User: The target is the FAD assembly factor SdhE from Alphaproteobacteria.

Target sequence: MTGTSRSSDGLDARRRKLLYRAWHRGMRETDLIMGRFADASIEQLAAAELVEFEQLMEVPDRELLAWITGEADVPPNYDTALFRRLREFNRSGGGAR

Starting binder: QKKIRLTEEQMKEALRKLKRKMKKYKKEGDKIQFRYTKNYYKDVKKDYEKGNYDVDEWEYNLFNQ

Backbone model:
Amino acid sequence: MTGTSRSSDGLDARRRKLLYRAWHRGMRETDLIMGRFADASIEQLAAAELVEFEQLMEVPDRELLAWITGEADVPPNYDTALFRRLREFNRSGGGAR
Amino acid sequence: QKKIRLTEEQMKEALRKLKRKMKKYKKEGDKIQFRYTKNYYKDVKKDYEKGNYDVDEWEYNLFNQ
């Protein structure tokens, strides 16, 4: 899990960058949703899932929030297993505890 | 992911902005965001020392606010 080639327990640079980005999107609600999801998941994501996560980071905050809350349908190219995990994480209150 | 190449001075300014953000989080007592910002700062500093000034578009926007 933390055996990334050094005795330290640090994340790799790609994951550290995404973690920083997730908390600094600019809109409070999406910072909290994405930041908390990243806190819970970023270490365990596989390489393909990191690509999906990076794709989600490019979505404007209002659109992302509308997809997560169900106010708008998620477009097919964003309707990934990772997105569905994010939506379920938010619905379960996983980060708000 | 689209890369934008910064000048050396822009990279130095990015590092200064990240350090100011670290100081802000430390003053606020936000240990978690301090740690995340410090770790990101170290990564950007390594890129600067290696002469790698290619950043993502979102980084360019963040650093040029």
């Amino acid at each position: 899990m933390t055996g990334t080639s050094r005795s330290s327990d640090g994340l790799d640079a790609r994951r550290r960058k995404l973690l920083y980005r997730a908390w600094h999107r600019g809109m409070r609600e999406t910072d909290l949703i994405m930041g908390r999801f990243a806190d819970a998941s970023i270490e365990q994501l596989a390489a393909a899932e990191l690509v999906e996560f990076e794709q989600l980071m490019e979505v404007p905050d209002r659109e992302l929030l509308a997809w997560i809350t169900g106010e708008a349908d998620v477009p097919p190219n964003y309707d990934t297993a990772l997105f569905r995990r994010l939506r379920e994480f938010n619905r379960s209150g996983g980060g708000a505890r | 992911q689209k890369k934008i190449r910064l000048t050396e001075e822009q990279m130095k300014e990015a590092l200064r902005k990240l350090k100011r953000k670290m100081k802000k989080y430390k003053k606020e007592g936000d240990k978690i965001q301090f740690r995340y910002t410090k770790n990101y700062y170290k990564d950007v500093k390594k890129d600067y020392e290696k002469g790698n000034y290619d950043v993502d578009e979102w980084e360019y926007n963040l650093f040029n606010q």

Model: All structures and binding effects here are computed rather than measured, and may be mistaken.

User: The first step is L62E, in the binder's third helix, where leucine rests against target Y20. Would you expect it to help engagement?

Model: No, predicted engagement is about the same, so L62 stays. The glutamate hydrogen-bonds to Y20, perhaps making up for the lost nonpolar contact.

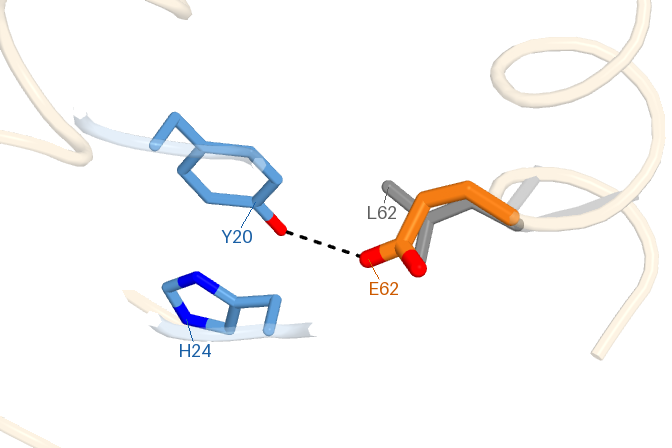
L62E beside target Y20 and H24, with the old side chain gray, the new one orange and target residues blue. The close-ups each come from a single predicted structure, whose polar contacts are dashed; a bond that most other predictions lack is treated as absent in the text.

User: T37, in the binder's second helix, also lies against target Y20. Does T37I impair binding?

Model: Yes, predicted binding is badly impaired. Isoleucine still touches Y20, but binder K21 no longer does, so the extra bulk may disturb the fit around that ring.

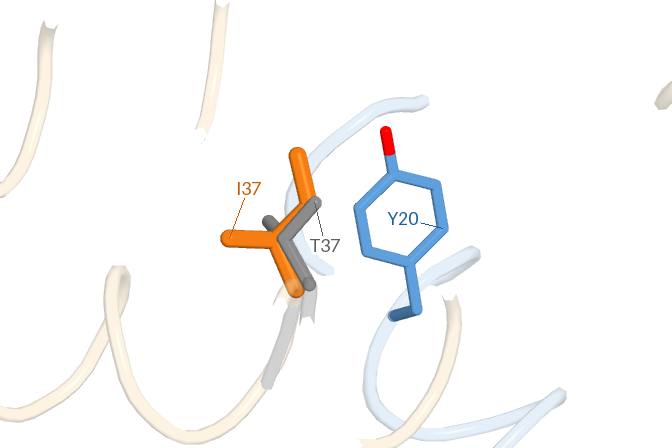
T37I beside target Y20.

User: Back at the leucine on target Y20, does L62Y lose or gain affinity?

Model: It gains predicted affinity and becomes the best design so far. Tyrosine both packs against Y20 and hydrogen-bonds to it, apparently combining what leucine and glutamate offer separately. Binder W58 also trades contact with target K17 for Y20.

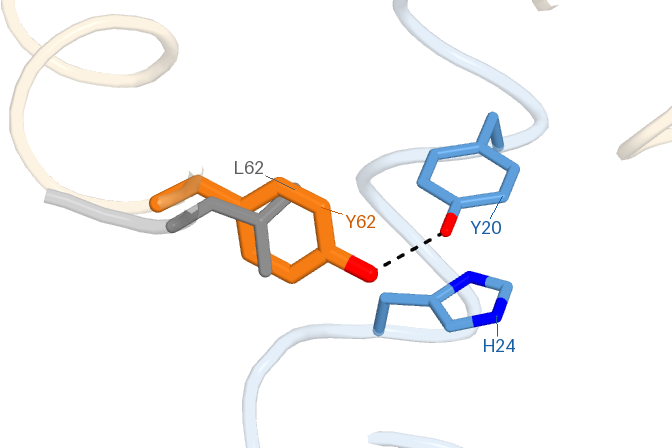
L62Y with target Y20 and H24.

User: Binder D43, in the second helix, touches target A13 and forms a salt bridge with R16. What happens to binding with D43N?

Model: It likely drops sharply, and no reliable complex is predicted. Asparagine is similar in size but neutral, which suggests that the charge matters.

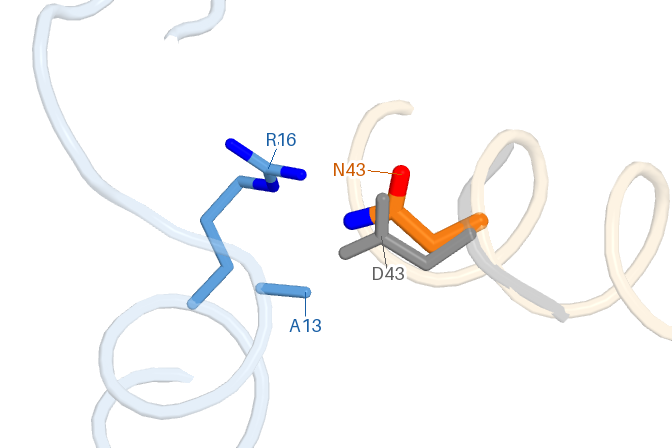
D43N laid onto the earlier design's pose, near target A13 and R16.

User: Binder K21, in the first helix, grazes target Y20 and H24. Y36, in the second, lies against target L19, W23 and D39, hydrogen-bonding to the last. Does K21Y with Y36F outperform the best design so far?

Model: No, it is predicted to underperform by far. Y21 rests on H24, while F36 keeps L19 and W23 but loses D39. The missing hydroxyl is a plausible cause, though either mutation could be responsible.

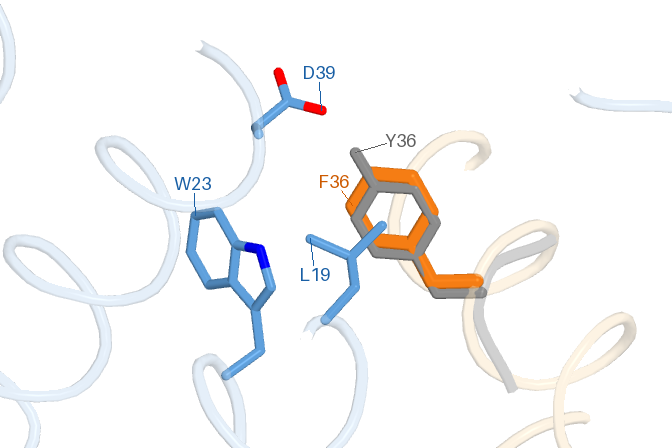
Y36F with target L19, W23 and D39.

User: In the binder's second helix, Q33 touches target W23 and T37 touches Y20. Do Q33H and T37V make the association less stable?

Model: Yes, it is modelled as less stable. Both new residues keep those partners, so the contacts don't explain the loss. Valine, like isoleucine, lacks threonine's hydroxyl, but the histidine could also be at fault.

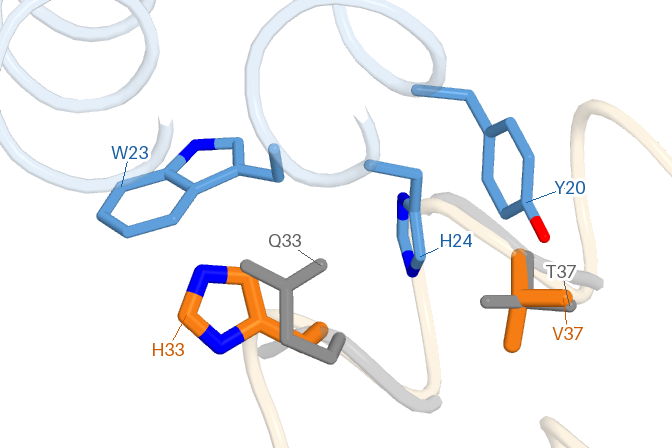
Q33H and T37V with target Y20, W23 and H24.

User: Would you expect D43R, replacing the aspartate paired with target R16, to help engagement?

Model: No, it should hinder engagement severely, and the binder has no dependable placement. A positive charge beside R16 is probably repelled.

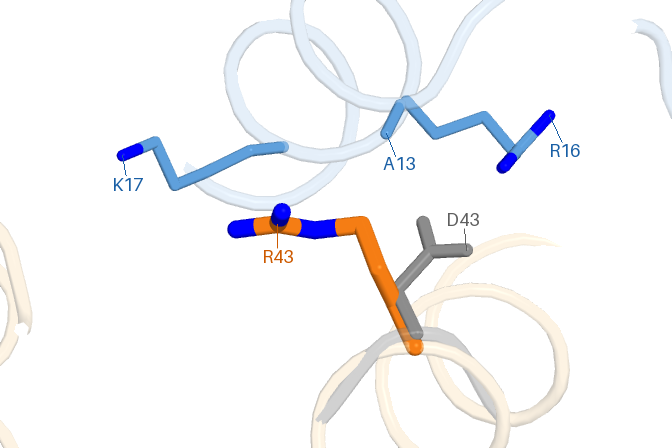
D43R overlaid on the earlier design's pose, near target A13, R16 and K17.

User: Binder R35 forms a salt bridge with target D9, and neighboring Y36 contacts L19, W23 and D39. Do R35I and Y36F impair binding?

Model: Yes, heavily, according to the prediction, which yields no trustworthy arrangement. Removing both a charge pair and a hydrogen bond may be too costly, though their shares are unknown.

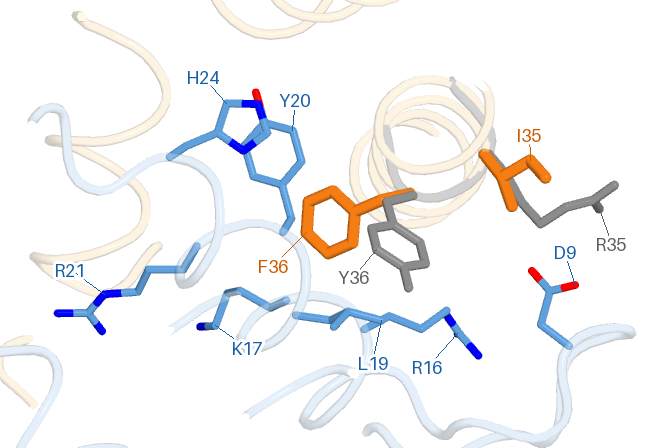
R35I and Y36F placed on the earlier design's pose, with target residues including D9, L19 and Y20.

User: Binder N39, in the second helix, leans on target R16. Does N39D lose or gain affinity?

Model: Neither, by prediction, so N39 stays. The aspartate touches R16 without forming a salt bridge, which may be why the charge adds nothing.

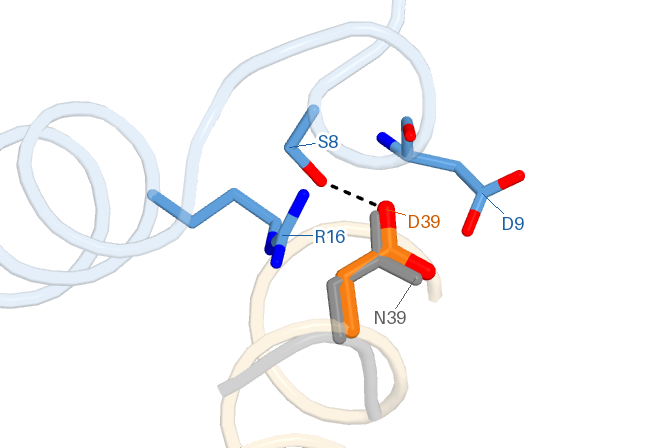
N39D with target S8, D9 and R16.

User: K21F changes the lysine skimming target Y20 and H24, and Y36E the tyrosine on L19, W23 and D39. What happens to binding?

Model: It likely falls steeply. The binder shifts, with F21 hardly reaching Y20 and E36 moving to target S7 and S8, hydrogen-bonding to the latter. Binder Y25 also loses target H24. An acid may be unwelcome near target D39, but this step doesn't isolate it.

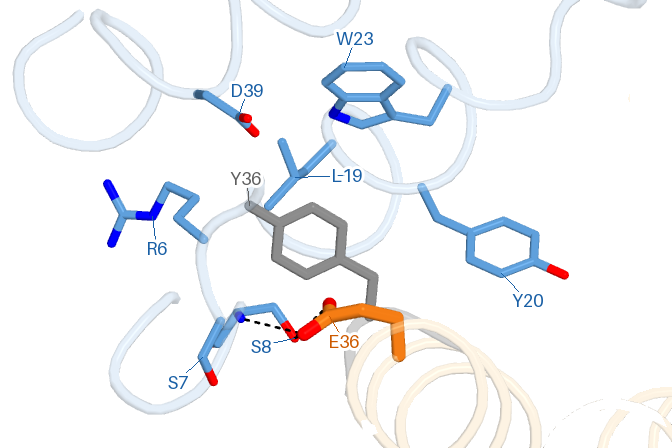
Y36E with target residues including S7, S8, L19, W23 and D39.

User: Binder Y25, in the first helix, hydrogen-bonds to target H24, while Q33 touches W23. Does Y25F with Q33E outperform the best design so far?

Model: No, it is expected to do far worse. F25 only brushes H24, and E33 leaves W23 to hydrogen-bond with H24. That new bond seemingly cannot replace the two original interactions.

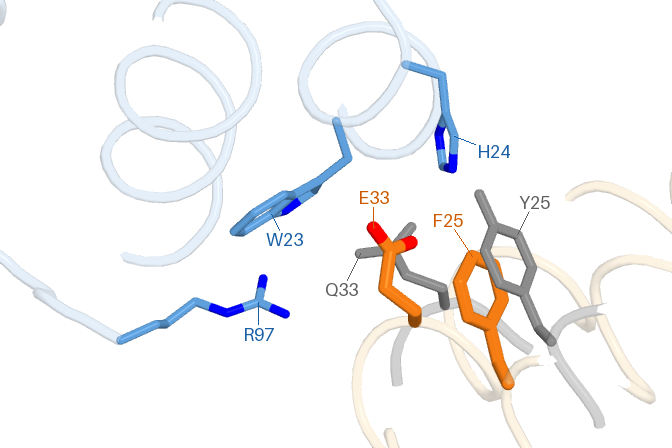
Y25F and Q33E with target W23, H24 and R97.

User: Binder Y36 contacts target L19, W23 and D39, and E59, in the third helix, pairs with K17. Do Y36K and E59D make the association less stable?

Model: Yes, predicted stability declines. K36 keeps L19 and forms a salt bridge with D39 but loses W23, while D59 pairs with both K17 and R21. Binder W58 leaves Y20. The added charge pairs may not repay the lost aromatic packing.

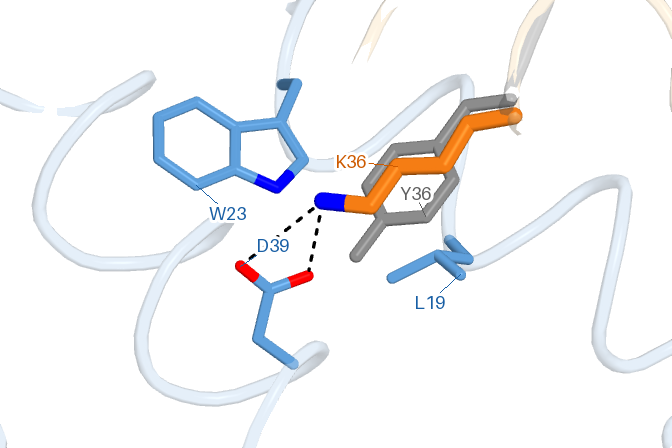
Y36K with target L19, W23 and D39.

User: Binder D56, in a loop, forms a salt bridge with target K17, and Y62 packs and hydrogen-bonds with Y20. Would you expect D56S with Y62T to help?

Model: No, it should greatly hinder engagement. Neither new residue holds a steady target contact, and the binder shifts. Serine lacks the charge and threonine probably lacks the reach, and either could matter.

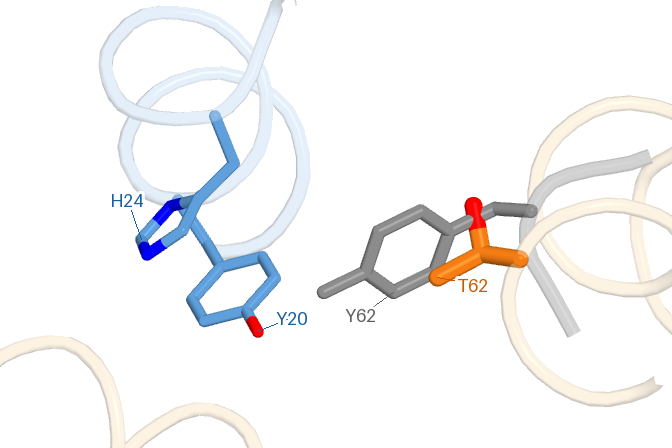
Y62T with target Y20 and H24.

User: Neither Q1, at the binder's tip, nor I32, in its second helix, touches the target steadily. Do Q1S and I32K impair binding?

Model: No, predicted binding improves, making this the best design so far. K32 lies against target W23 and forms a salt bridge with D39, and binder Y62 gains contact with H24. S1 still has no steady partner, so the lysine is the likelier contributor, though it isn't tested alone.

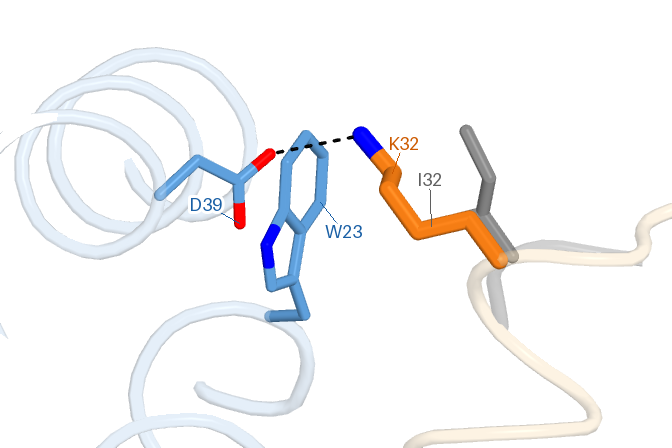
I32K with target W23 and D39.

User: In the binder's second helix, Y36 hydrogen-bonds to target D39 and Y40 packs against K17 and Y20. Does Y36F with Y40I lose or gain affinity?

Model: It loses much of its predicted affinity, with no convincing bound structure. Giving up a hydroxyl and a broad ring together may undermine this helix's grip.

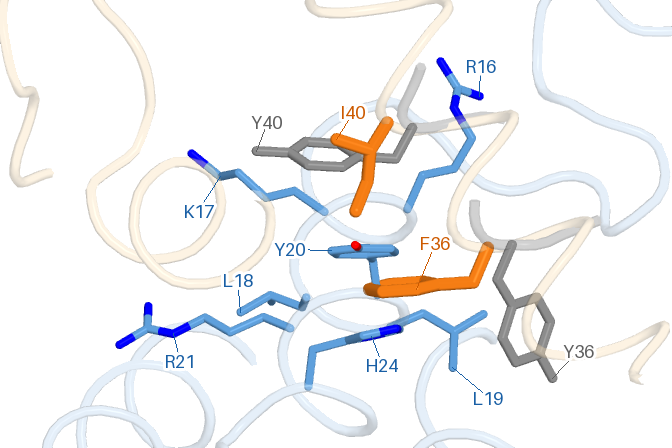
Y36F and Y40I superimposed on the earlier design's pose, with target residues including K17, L19 and Y20.

User: Binder L18, in the first helix, touches target Y20, and Q33 touches W23. What happens to binding with L18M and Q33D?

Model: It likely goes far down. M18 scarcely meets Y20, and the shorter D33 only skims W23 and H24. Looser packing at either site could be the reason.

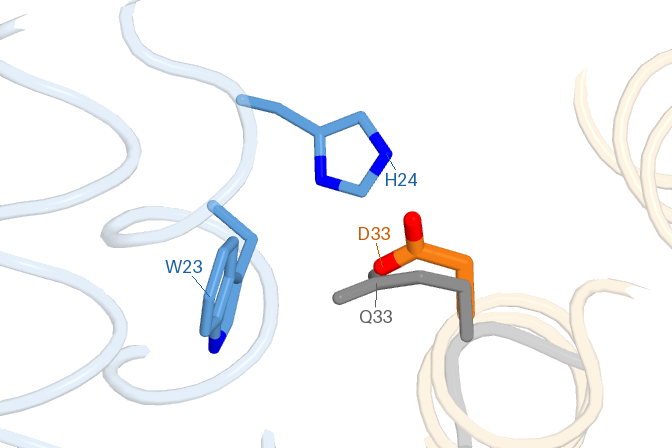
Q33D with target W23 and H24.

User: L18E replaces that same leucine on target Y20, and K32R the lysine on W23 and D39. Does this pair outperform the best design so far?

Model: No, it is predicted to underperform. R32 keeps the lysine's contacts, while E18 swaps packing on Y20 for a hydrogen bond. That points tentatively to a preference for nonpolar contact at position 18.

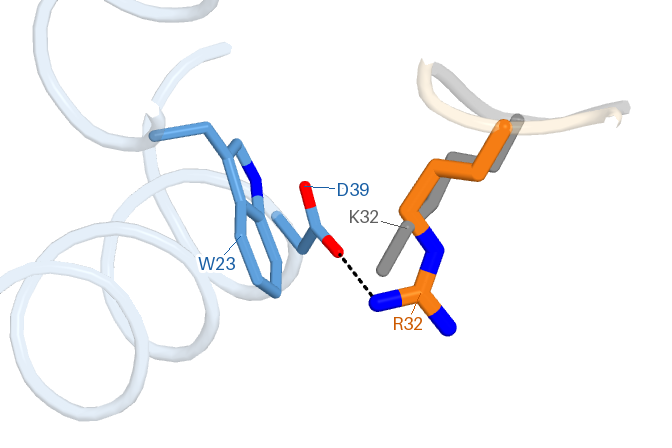
K32R with target W23 and D39.

User: Does D56E, at the loop aspartate paired with target K17, make the association less stable?

Model: No, modelled stability is about the same, so D56 stays. Glutamate preserves the salt bridge, suggesting that either length of acid serves.

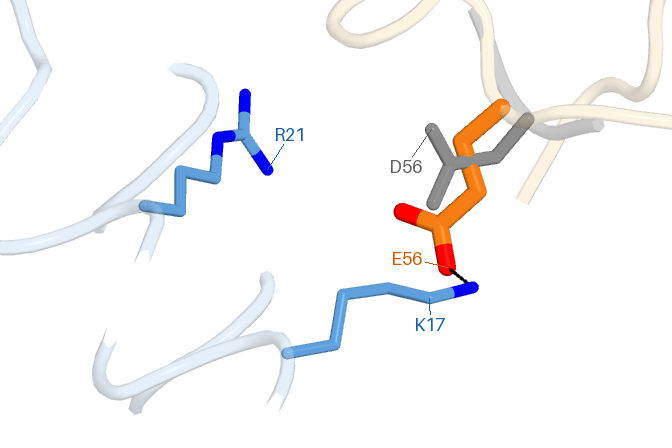
D56E with target K17 and R21.

User: Binder D43 contacts target A13 and R16, and W58, in the third helix, rests on Y20 and R21. Would you expect D43L with W58F to help engagement?

Model: No, it should hinder engagement. L43 packs against A13, R16 and K17 without a salt bridge, and F58 leaves Y20 to lie against R21, R25 and M57. Either loss could account for the decline, though leucine's packing may partly offset the missing charge.

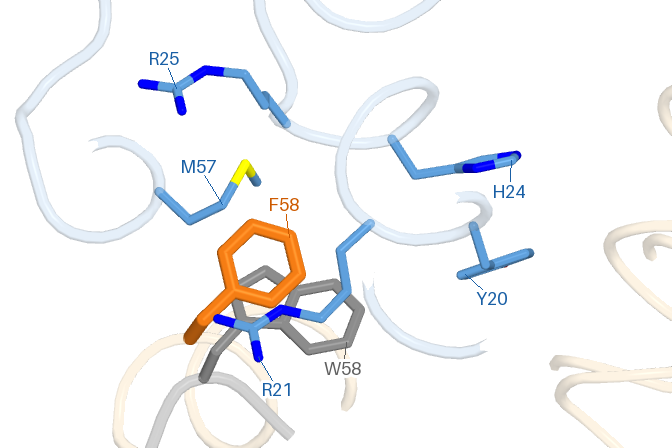
W58F with target Y20, R21, H24, R25 and M57.

User: Which design is best overall?

Model: The one carrying Q1S, I32K and L62Y, which is predicted to bind better than the start and has a confidently modelled interface.

Final binder: SKKIRLTEEQMKEALRKLKRKMKKYKKEGDKKQFRYTKNYYKDVKKDYEKGNYDVDEWEYNYFNQ

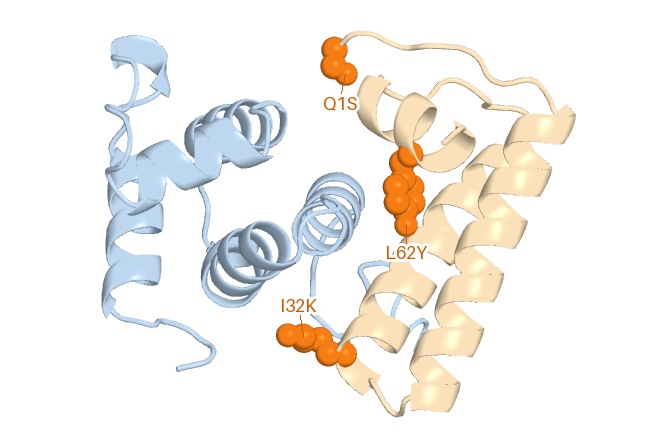
The final complex, with the target pale blue, the binder pale orange and side chains that differ from the start as orange spheres.

User: What does this target want from a binder?

Model: The predictions favor surrounding target Y20 with binder L18, T37, Y40, W58 and Y62. Position 62 does best with a tyrosine that both packs and hydrogen-bonds, and position 37 with a small polar threonine. Around target W23 and D39, they favor Y36 with its ring and hydroxyl, Q33 and a lysine at 32, while Y25 hydrogen-bonds to target H24.

They also favor acids facing the target's basic residues: D43 for R16, and E59 plus either acid at 56 for K17. The clearest things to avoid are asparagine or arginine at 43 and isoleucine at 37. Every variant replacing Y36, Q33 or L18 is also predicted to bind worse, but each carries a second mutation, so those preferences are less certain.